User: The target is a phage tail assembly protein from Rhodobacterales.

Target sequence: MNDLPDFITEGEDGSLIVTLARGIDVDGAKRTSLTLREPAVSDMMAAEKAAKGHSAMSEVILLANLADVAPTIIQNARMRDYGRLQAALGFMNG

Starting nanobody, numbered sequentially along its chain: QVQLQESGGGLVQPGGSLRLSCAASGFTVGDSIMYWVRQAPEKGLEWVSTITATAGYTYYKDSVKGRFTVSRDNAKNTLYLQMNSLKPEDAAQYYCARFSWSLFRLEYRGQGTQVTVSS

Here is the predicted structure of the unmutated complex.
């Protein structure tokens, strides 16, 4: 699919770089972007297992794993930033 | 079983308006990340608009910002694309899609609807 939202940049290895509107605090530093690596099937299975069948938590855990941050980092994102991360899922080609 | 049915396309003059509909069944539109995409002759599939699950934030391709509006009606389980100030470059087959967690990709289940813009 061509054309990405202005807050998404494609990386070299199938990753997507998502620019955040407000940013998030990771270990005392403000992150203004997150890189979502290309997911493997194991990422999906791990997120579903960790969420114990709760779909909203599965989404949070998957995004956290792809961004290499703790799930609480994603849970604490402002909703506009979470919306950007959600939108990015549709542009990830496996 | 997920089903999507696009409608509302047609022939319009430049500057005209159309409202596309995407009737969905087998899932709840408001709980899904929904996309409008289009395909013109000799071009690949092109992203047009996104509306996110639950909160419903909207995003648009730059060339349609201010002219197109994506929305949904959860009671009718239907996604919409209001297209104003249509240009010849907007002529395409339009599809709606949802992000599928089980397939981890966009699902295109409808035949699309044709938008033609001619003088």
């Amino acid at each position: 699919m061509n054309d990405l939202p202005d807050f998404i940049t494609e990386g070299e290895d199938g990753s997507l770089i998502v620019t955040l509107a407000r940013g998030i605090d990771v270990d005392g530093a403000k992150r203004t972007s997150l890189t979502l690596r290309e997911p493997a099937v194991s990422d999906m299975m791990a997120a579903e297992k960790a969420a114990k069948g709760h779909s909203a938590m599965s989404e949070v855990i998957l995004l956290a794993n792809l961004a290499d941050v703790a799930p609480t980092i994603i849970q604490n994102a402002r909703m506009r930033d979470y919306g950007r991360l959600q939108a990015a899922l549709g542009f990830m080609n496996g | 079983q997920v089903q999507l049915q696009e409608s509302g396309g047609g022939l319009v003059q430049p500057g005209g308006s159309l409202r596309l509909s995407c009737a969905a069944s087998g899932f709840t539109v408001g709980d899904s990340i929904m996309y409008w995409v289009r395909q013109a002759p000799e071009k690949g599939l092109e992203w047009v608009s996104t509306i996110t699950a639950t909160a419903g934030y909207t995003y648009y391709k730059d060339s349609v910002k201010g002219r197109f509006t994506v929305s949904r009606d959860n009671a009718k389980n239907t996604l919409y694309l209001q297209m104003n100030s249509l240009k010849p470059e907007d002529a395409a087959q339009y599809y709606c899609a949802r992000f599928s967690w089980s397939l981890f990709r966009l699902e295109y289940r409808g035949q699309g609807t044709q938008v033609t813009v001619s003088s």

Advisor: Every structure and binding outcome here is a computed prediction, not a measurement.

User: What does histidine do in place of the nanobody's Tyr35, in CDR1?

Advisor: This mutant is predicted to bind far worse. Tyr35 hydrogen-bonds to the backbone of target Ala87 and Gly90 and rests against Gly90 and Phe91. The shorter histidine may not reach those partners, though the mutant has no reliable bound model to check.

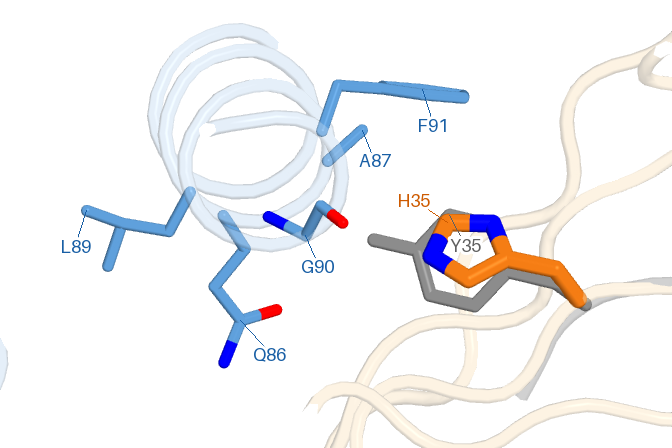
Histidine (orange) in place of Tyr35 (gray), with target residues in blue, including Ala87, Gly90 and Phe91. In every panel, a dashed line is a polar contact in that particular model; the text follows the consensus of the predictions, so the two can differ.

User: And aspartate in place of Tyr57, in CDR2?

Advisor: The calculation disfavors it. Tyr57 lies against target Met79 and Arg80. Aspartate's placement is uncertain, but any attraction to the arginine apparently fails to make up for losing the broad ring.

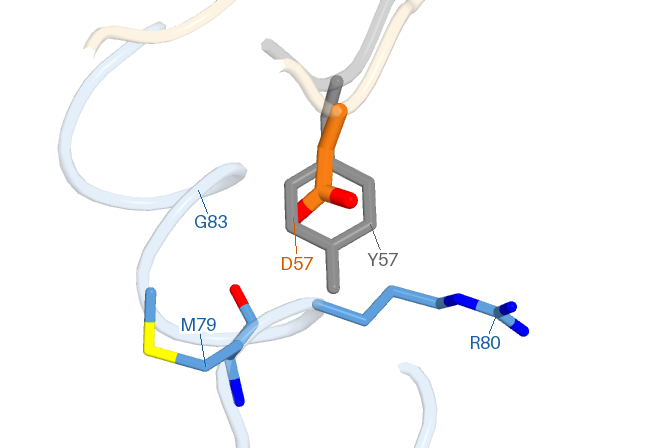
Aspartate in place of Tyr57, with target Met79, Arg80 and Gly83.

User: What about lysine in place of Tyr59, also in CDR2?

Advisor: Predicted binding is much worse. Tyr59 covers target Phe7, Gly83, Arg84 and Ala87 and hydrogen-bonds to the Arg84 backbone. No dependable pose emerges with lysine, whose flexible, charged chain probably covers this patch poorly.

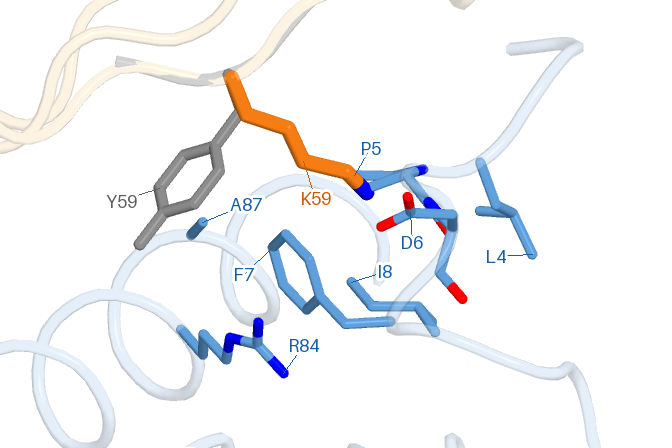
Lysine in place of Tyr59, overlaid on the earlier pose, with target Phe7, Arg84 and Ala87.

User: How does aspartate fare in place of Tyr35?

Advisor: It is strongly disfavored by the calculation, which leaves the binding geometry unresolved. Aspartate is short and, when charged, cannot donate a hydrogen bond, so it plausibly loses both tyrosine's backbone bonding and its packing on target Phe91.

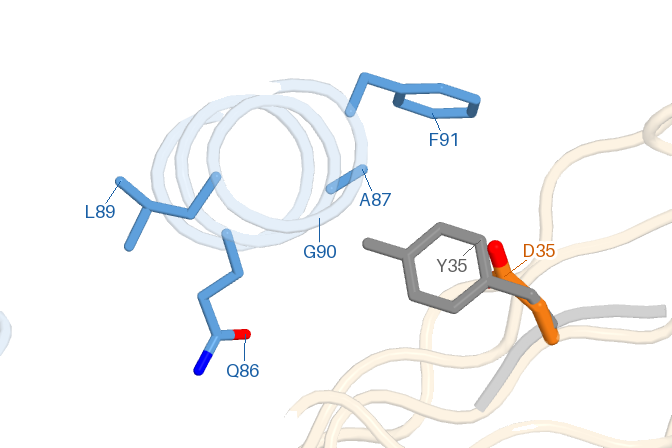
Aspartate in place of Tyr35, with target Ala87, Gly90 and Phe91.

User: And leucine in place of Ala53, in CDR2?

Advisor: This mutant is predicted to bind worse. Alanine only grazes target Gln86. A bulkier, nonpolar group may sit badly beside that polar side chain, but the modeled complex is too uncertain to confirm it.

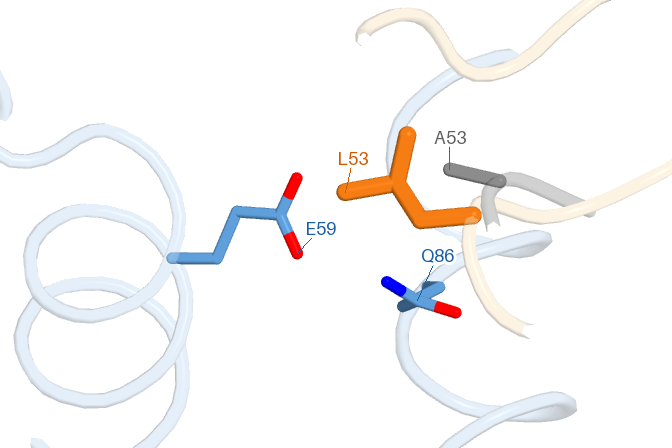
Leucine in place of Ala53, with target Glu59 and Gln86.

User: What happens with arginine in place of Tyr59?

Advisor: The calculation heavily disfavors it and yields no trustworthy arrangement. As with lysine, a positive charge replaces the ring beside target Phe7 and Arg84. Lost aromatic packing and repulsion from Arg84 could both contribute.

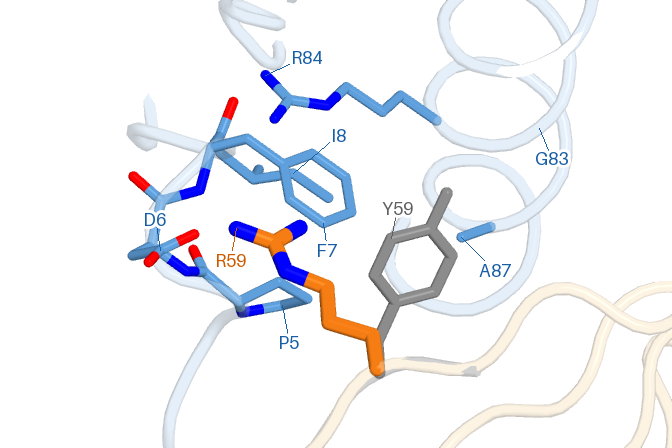
Arginine in place of Tyr59, overlaid on the earlier pose, with target Phe7, Arg84 and Ala87.

User: In CDR3, what about tyrosine in place of Phe99?

Advisor: Binding is predicted to be worse. Phe99 leans on target Leu89, a nonpolar contact where an added hydroxyl might lack a partner. The mutant's own contacts cannot be assigned with confidence.

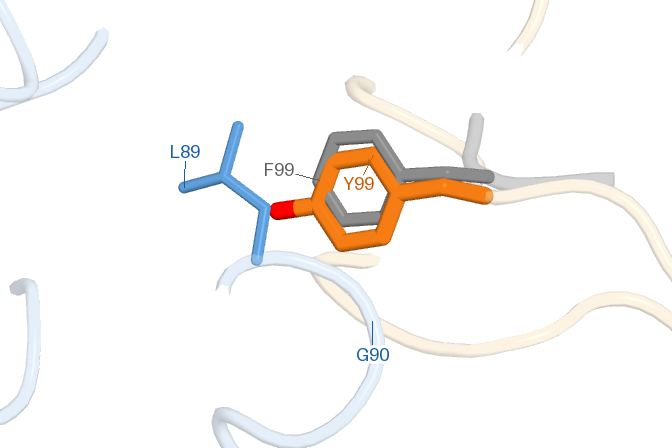
Tyrosine in place of Phe99, with target Leu89 and Gly90.

User: And asparagine in place of Leu106, in the same loop?

Advisor: That is predicted to bind far worse. Leu106 touches target Met1 and Gly90. The mutant has no settled pose, but asparagine is roughly similar in shape, which suggests that its polarity is the problem.

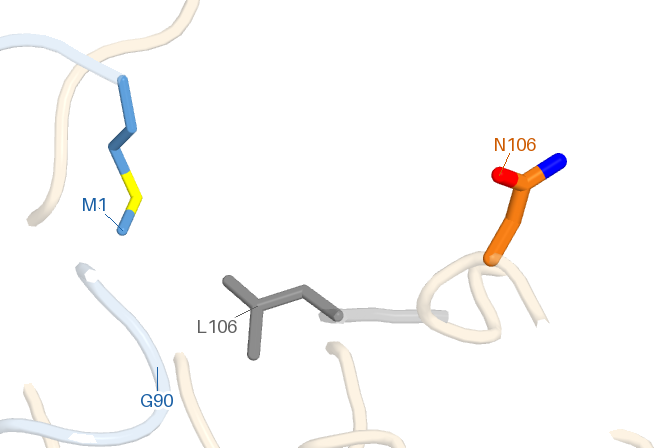
Asparagine in place of Leu106, overlaid on the earlier pose, with target Met1 and Gly90.

User: What does arginine do in place of Tyr35?

Advisor: It is sharply disfavored by the calculation, so the starting design is still the incumbent. Arginine can donate hydrogen bonds, but probably cannot copy the rigid ring's fit against target Gly90 and Phe91. Where it would sit remains unclear.

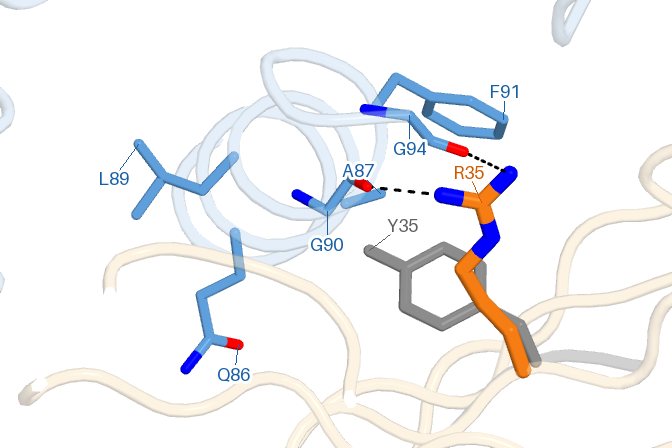
Arginine in place of Tyr35, with target Ala87, Gly90 and Phe91.

User: How about leucine in place of Phe104, in CDR3?

Advisor: The calculation favors this mutant, which becomes the incumbent. Phenylalanine contacts target Pro39, Met44, Leu62, Leu89 and Met92, while leucine keeps only Pro39 and Met44. The binder's Trp101 also trades target Leu89 for Ser58. The smaller residue may let the loop settle more comfortably, though the contacts alone do not explain the gain.

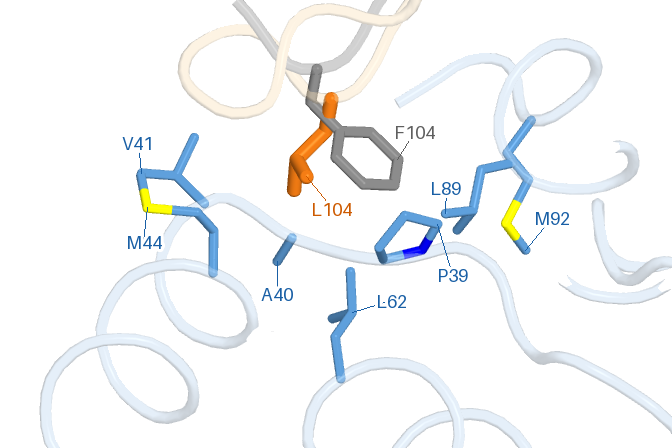
Leucine in place of Phe104, with target Pro39, Met44, Leu62, Leu89 and Met92.

User: And serine in place of Ala53?

Advisor: It is predicted to bind better and is carried forward alongside Leu104. Serine's hydroxyl turns a marginal contact with target Gln86 into a hydrogen bond, and binder Tyr59 regains the bond to the target's Arg84 backbone seen at the start. Given leucine's result here, a small polar group seems to suit the site.

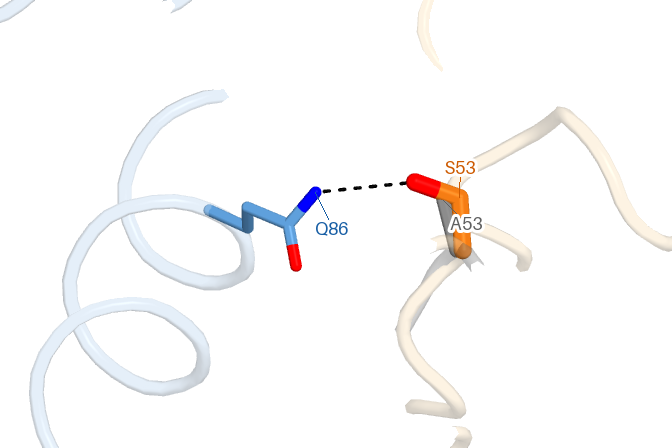
Serine in place of Ala53, with target Gln86.

User: What about tyrosine in place of neighboring Thr54, in CDR2?

Advisor: This substitution is favored by the calculation and joins the incumbent. Threonine touches target Met79, whereas tyrosine finds no consistent partner. Elsewhere, binder Trp101 picks up target His54. The benefit may be indirect, since tyrosine's own contacts do not account for it.

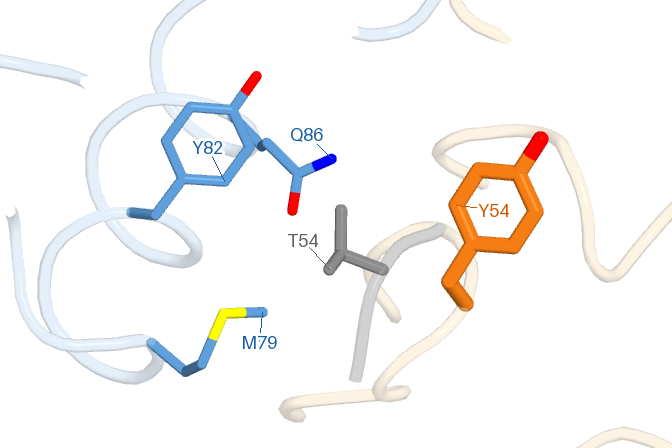
Tyrosine in place of Thr54, with target Met79, Tyr82 and Gln86.

User: How does phenylalanine fare in place of Leu106?

Advisor: It is predicted to bind much worse than the incumbent. Phenylalanine keeps target Met1 and Gly90, adds Phe91 and makes a main-chain hydrogen bond with Gly90, while binder Tyr54 reaches target Ala56. However, framework Trp47 loses its main-chain bond with target Asn2, and binder Trp101 its hydrogen bond to target Glu48. The larger ring may shift the nanobody at a cost that outweighs the new contacts.

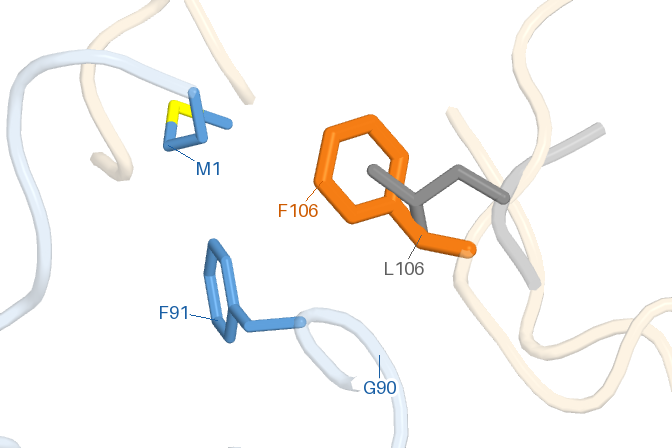
Phenylalanine in place of Leu106, with target Met1, Gly90 and Phe91.

User: And serine in place of Ile33, in CDR1?

Advisor: The calculation disfavors it, so isoleucine stays. Ile33 sits against target Gln86, which serine hardly reaches, and binder Trp101 loses contact with target His54. This position seems to need enough bulk to meet the glutamine.

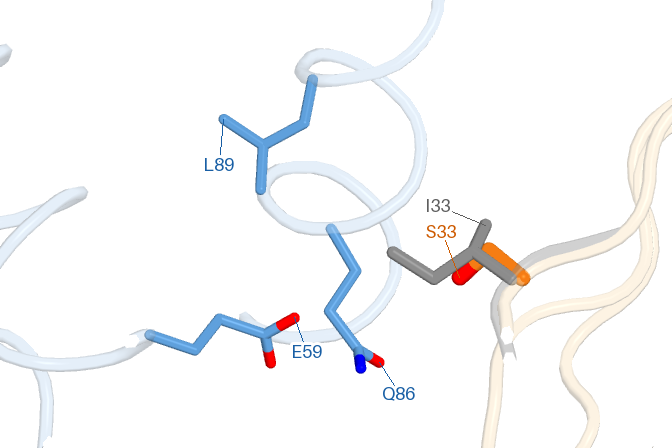
Serine in place of Ile33, with target Glu59, Gln86 and Leu89.

User: What does isoleucine do in place of Phe99?

Advisor: Predicted binding is far worse, with no reliable bound geometry. Isoleucine is nonpolar too, but shorter and branched, and may miss target Leu89. Together with the tyrosine mutant, this suggests a preference for an aromatic ring without a polar tip.

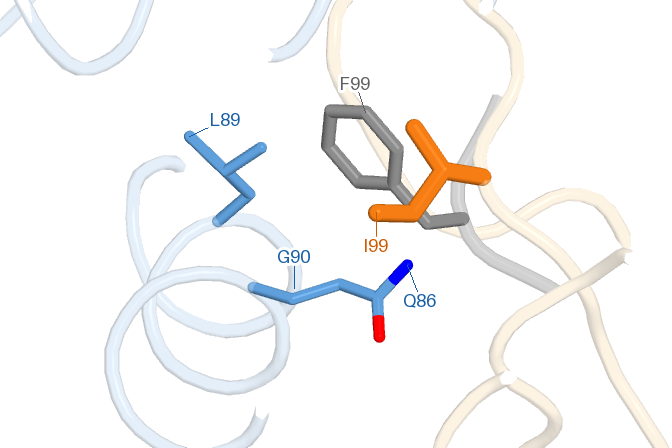
Isoleucine in place of Phe99, with target Gln86, Leu89 and Gly90.

User: How about histidine in place of Trp101, in CDR3?

Advisor: This mutant is predicted to bind better and takes over as the incumbent. Tryptophan spreads across target Met44, Ala47, Glu48, His54, Ser58, Glu59 and Leu62, hydrogen-bonding to Glu48. Histidine engages just Glu59, through packing and a hydrogen bond. A well-placed polar partner for that carboxylate may be worth more than broad coverage.

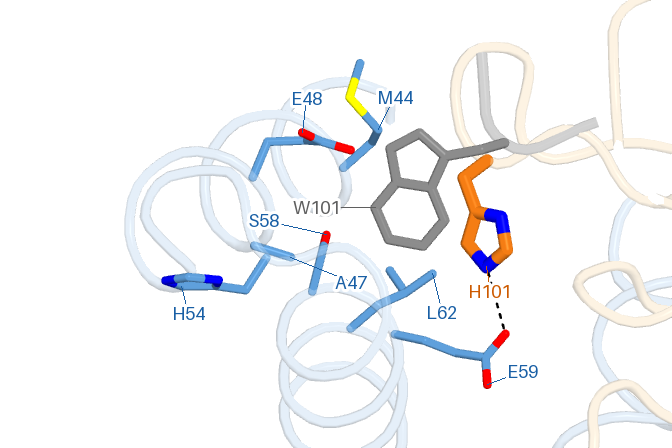
Histidine in place of Trp101, with target Met44, Glu48, Glu59 and Leu62.

User: And tryptophan in place of Tyr35?

Advisor: The calculation strongly disfavors it, and the incumbent stands. Tryptophan contacts target Met1, Ala87, Gly90 and Phe91 but lacks tyrosine's hydrogen bonds to the backbone. Binder Phe99 gains target Gly90, binder Thr50 loses target Ala87, and binder Asp62 no longer lies near the like-charged target Asp6. Extra packing apparently cannot replace a correctly positioned hydroxyl.

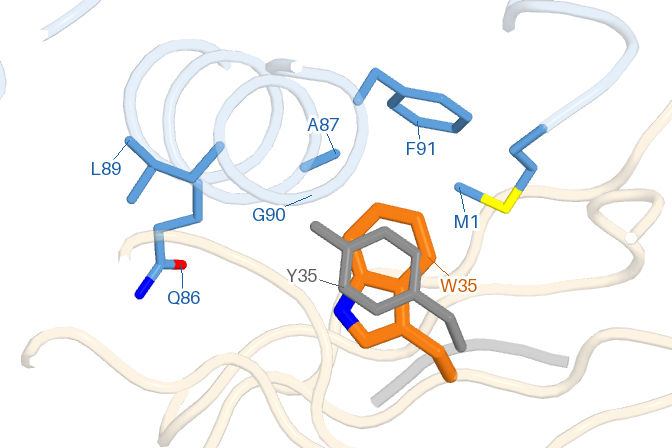
Tryptophan in place of Tyr35, with target Met1, Ala87, Gly90 and Phe91.

User: Which design ranks highest overall?

Advisor: The one combining Ser53, Tyr54, His101 and Leu104. It is predicted to bind far better than the start, and its interface is modeled with confidence.

Its sequence: QVQLQESGGGLVQPGGSLRLSCAASGFTVGDSIMYWVRQAPEKGLEWVSTITSYAGYTYYKDSVKGRFTVSRDNAKNTLYLQMNSLKPEDAAQYYCARFSHSLLRLEYRGQGTQVTVSS

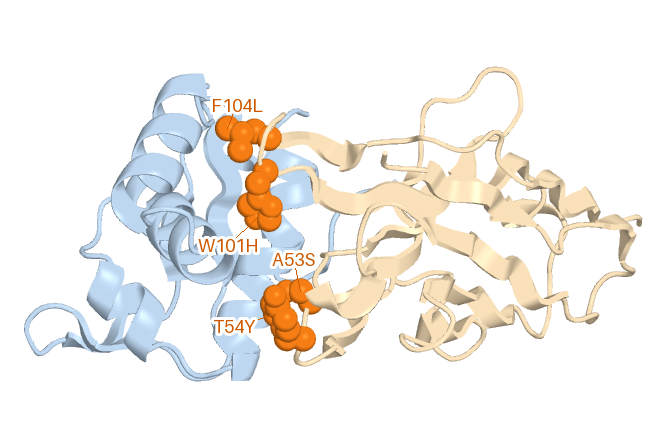
The whole final complex, with the target pale blue, the nanobody pale orange and side chains that differ from the start as orange spheres.

User: What does this target want from a binder?

Advisor: The predictions favor aromatic side chains along the target's helical stretch from Met79 to Phe91. On the binder, that means Tyr35 and Tyr59, which combine packing with hydrogen bonds to the target backbone, supported by Tyr57 and Phe99. Framework Trp47 adds packing and Lys65 forms a salt bridge with target Asp6, though no mutant tests either.

Around that core, the calculation prefers medium-sized aliphatic residues: Ile33 against target Gln86, Leu104 against target Pro39 and Met44, and Leu106 against target Gly90. It also favors compact hydrogen-bonding partners, Ser53 for target Gln86 and His101 for target Glu59. The binder's Tyr54 is favored without a clear structural reason.

The predictions argue against charged replacements for the binder's tyrosines at 35, 57 and 59, histidine or tryptophan at 35, nonpolar bulk at 53, a small polar residue at 33, tyrosine or isoleucine at 99, and a polar or aromatic residue at 106. They appear to reward fit and well-placed hydrogen bonds more than the sheer extent of contact.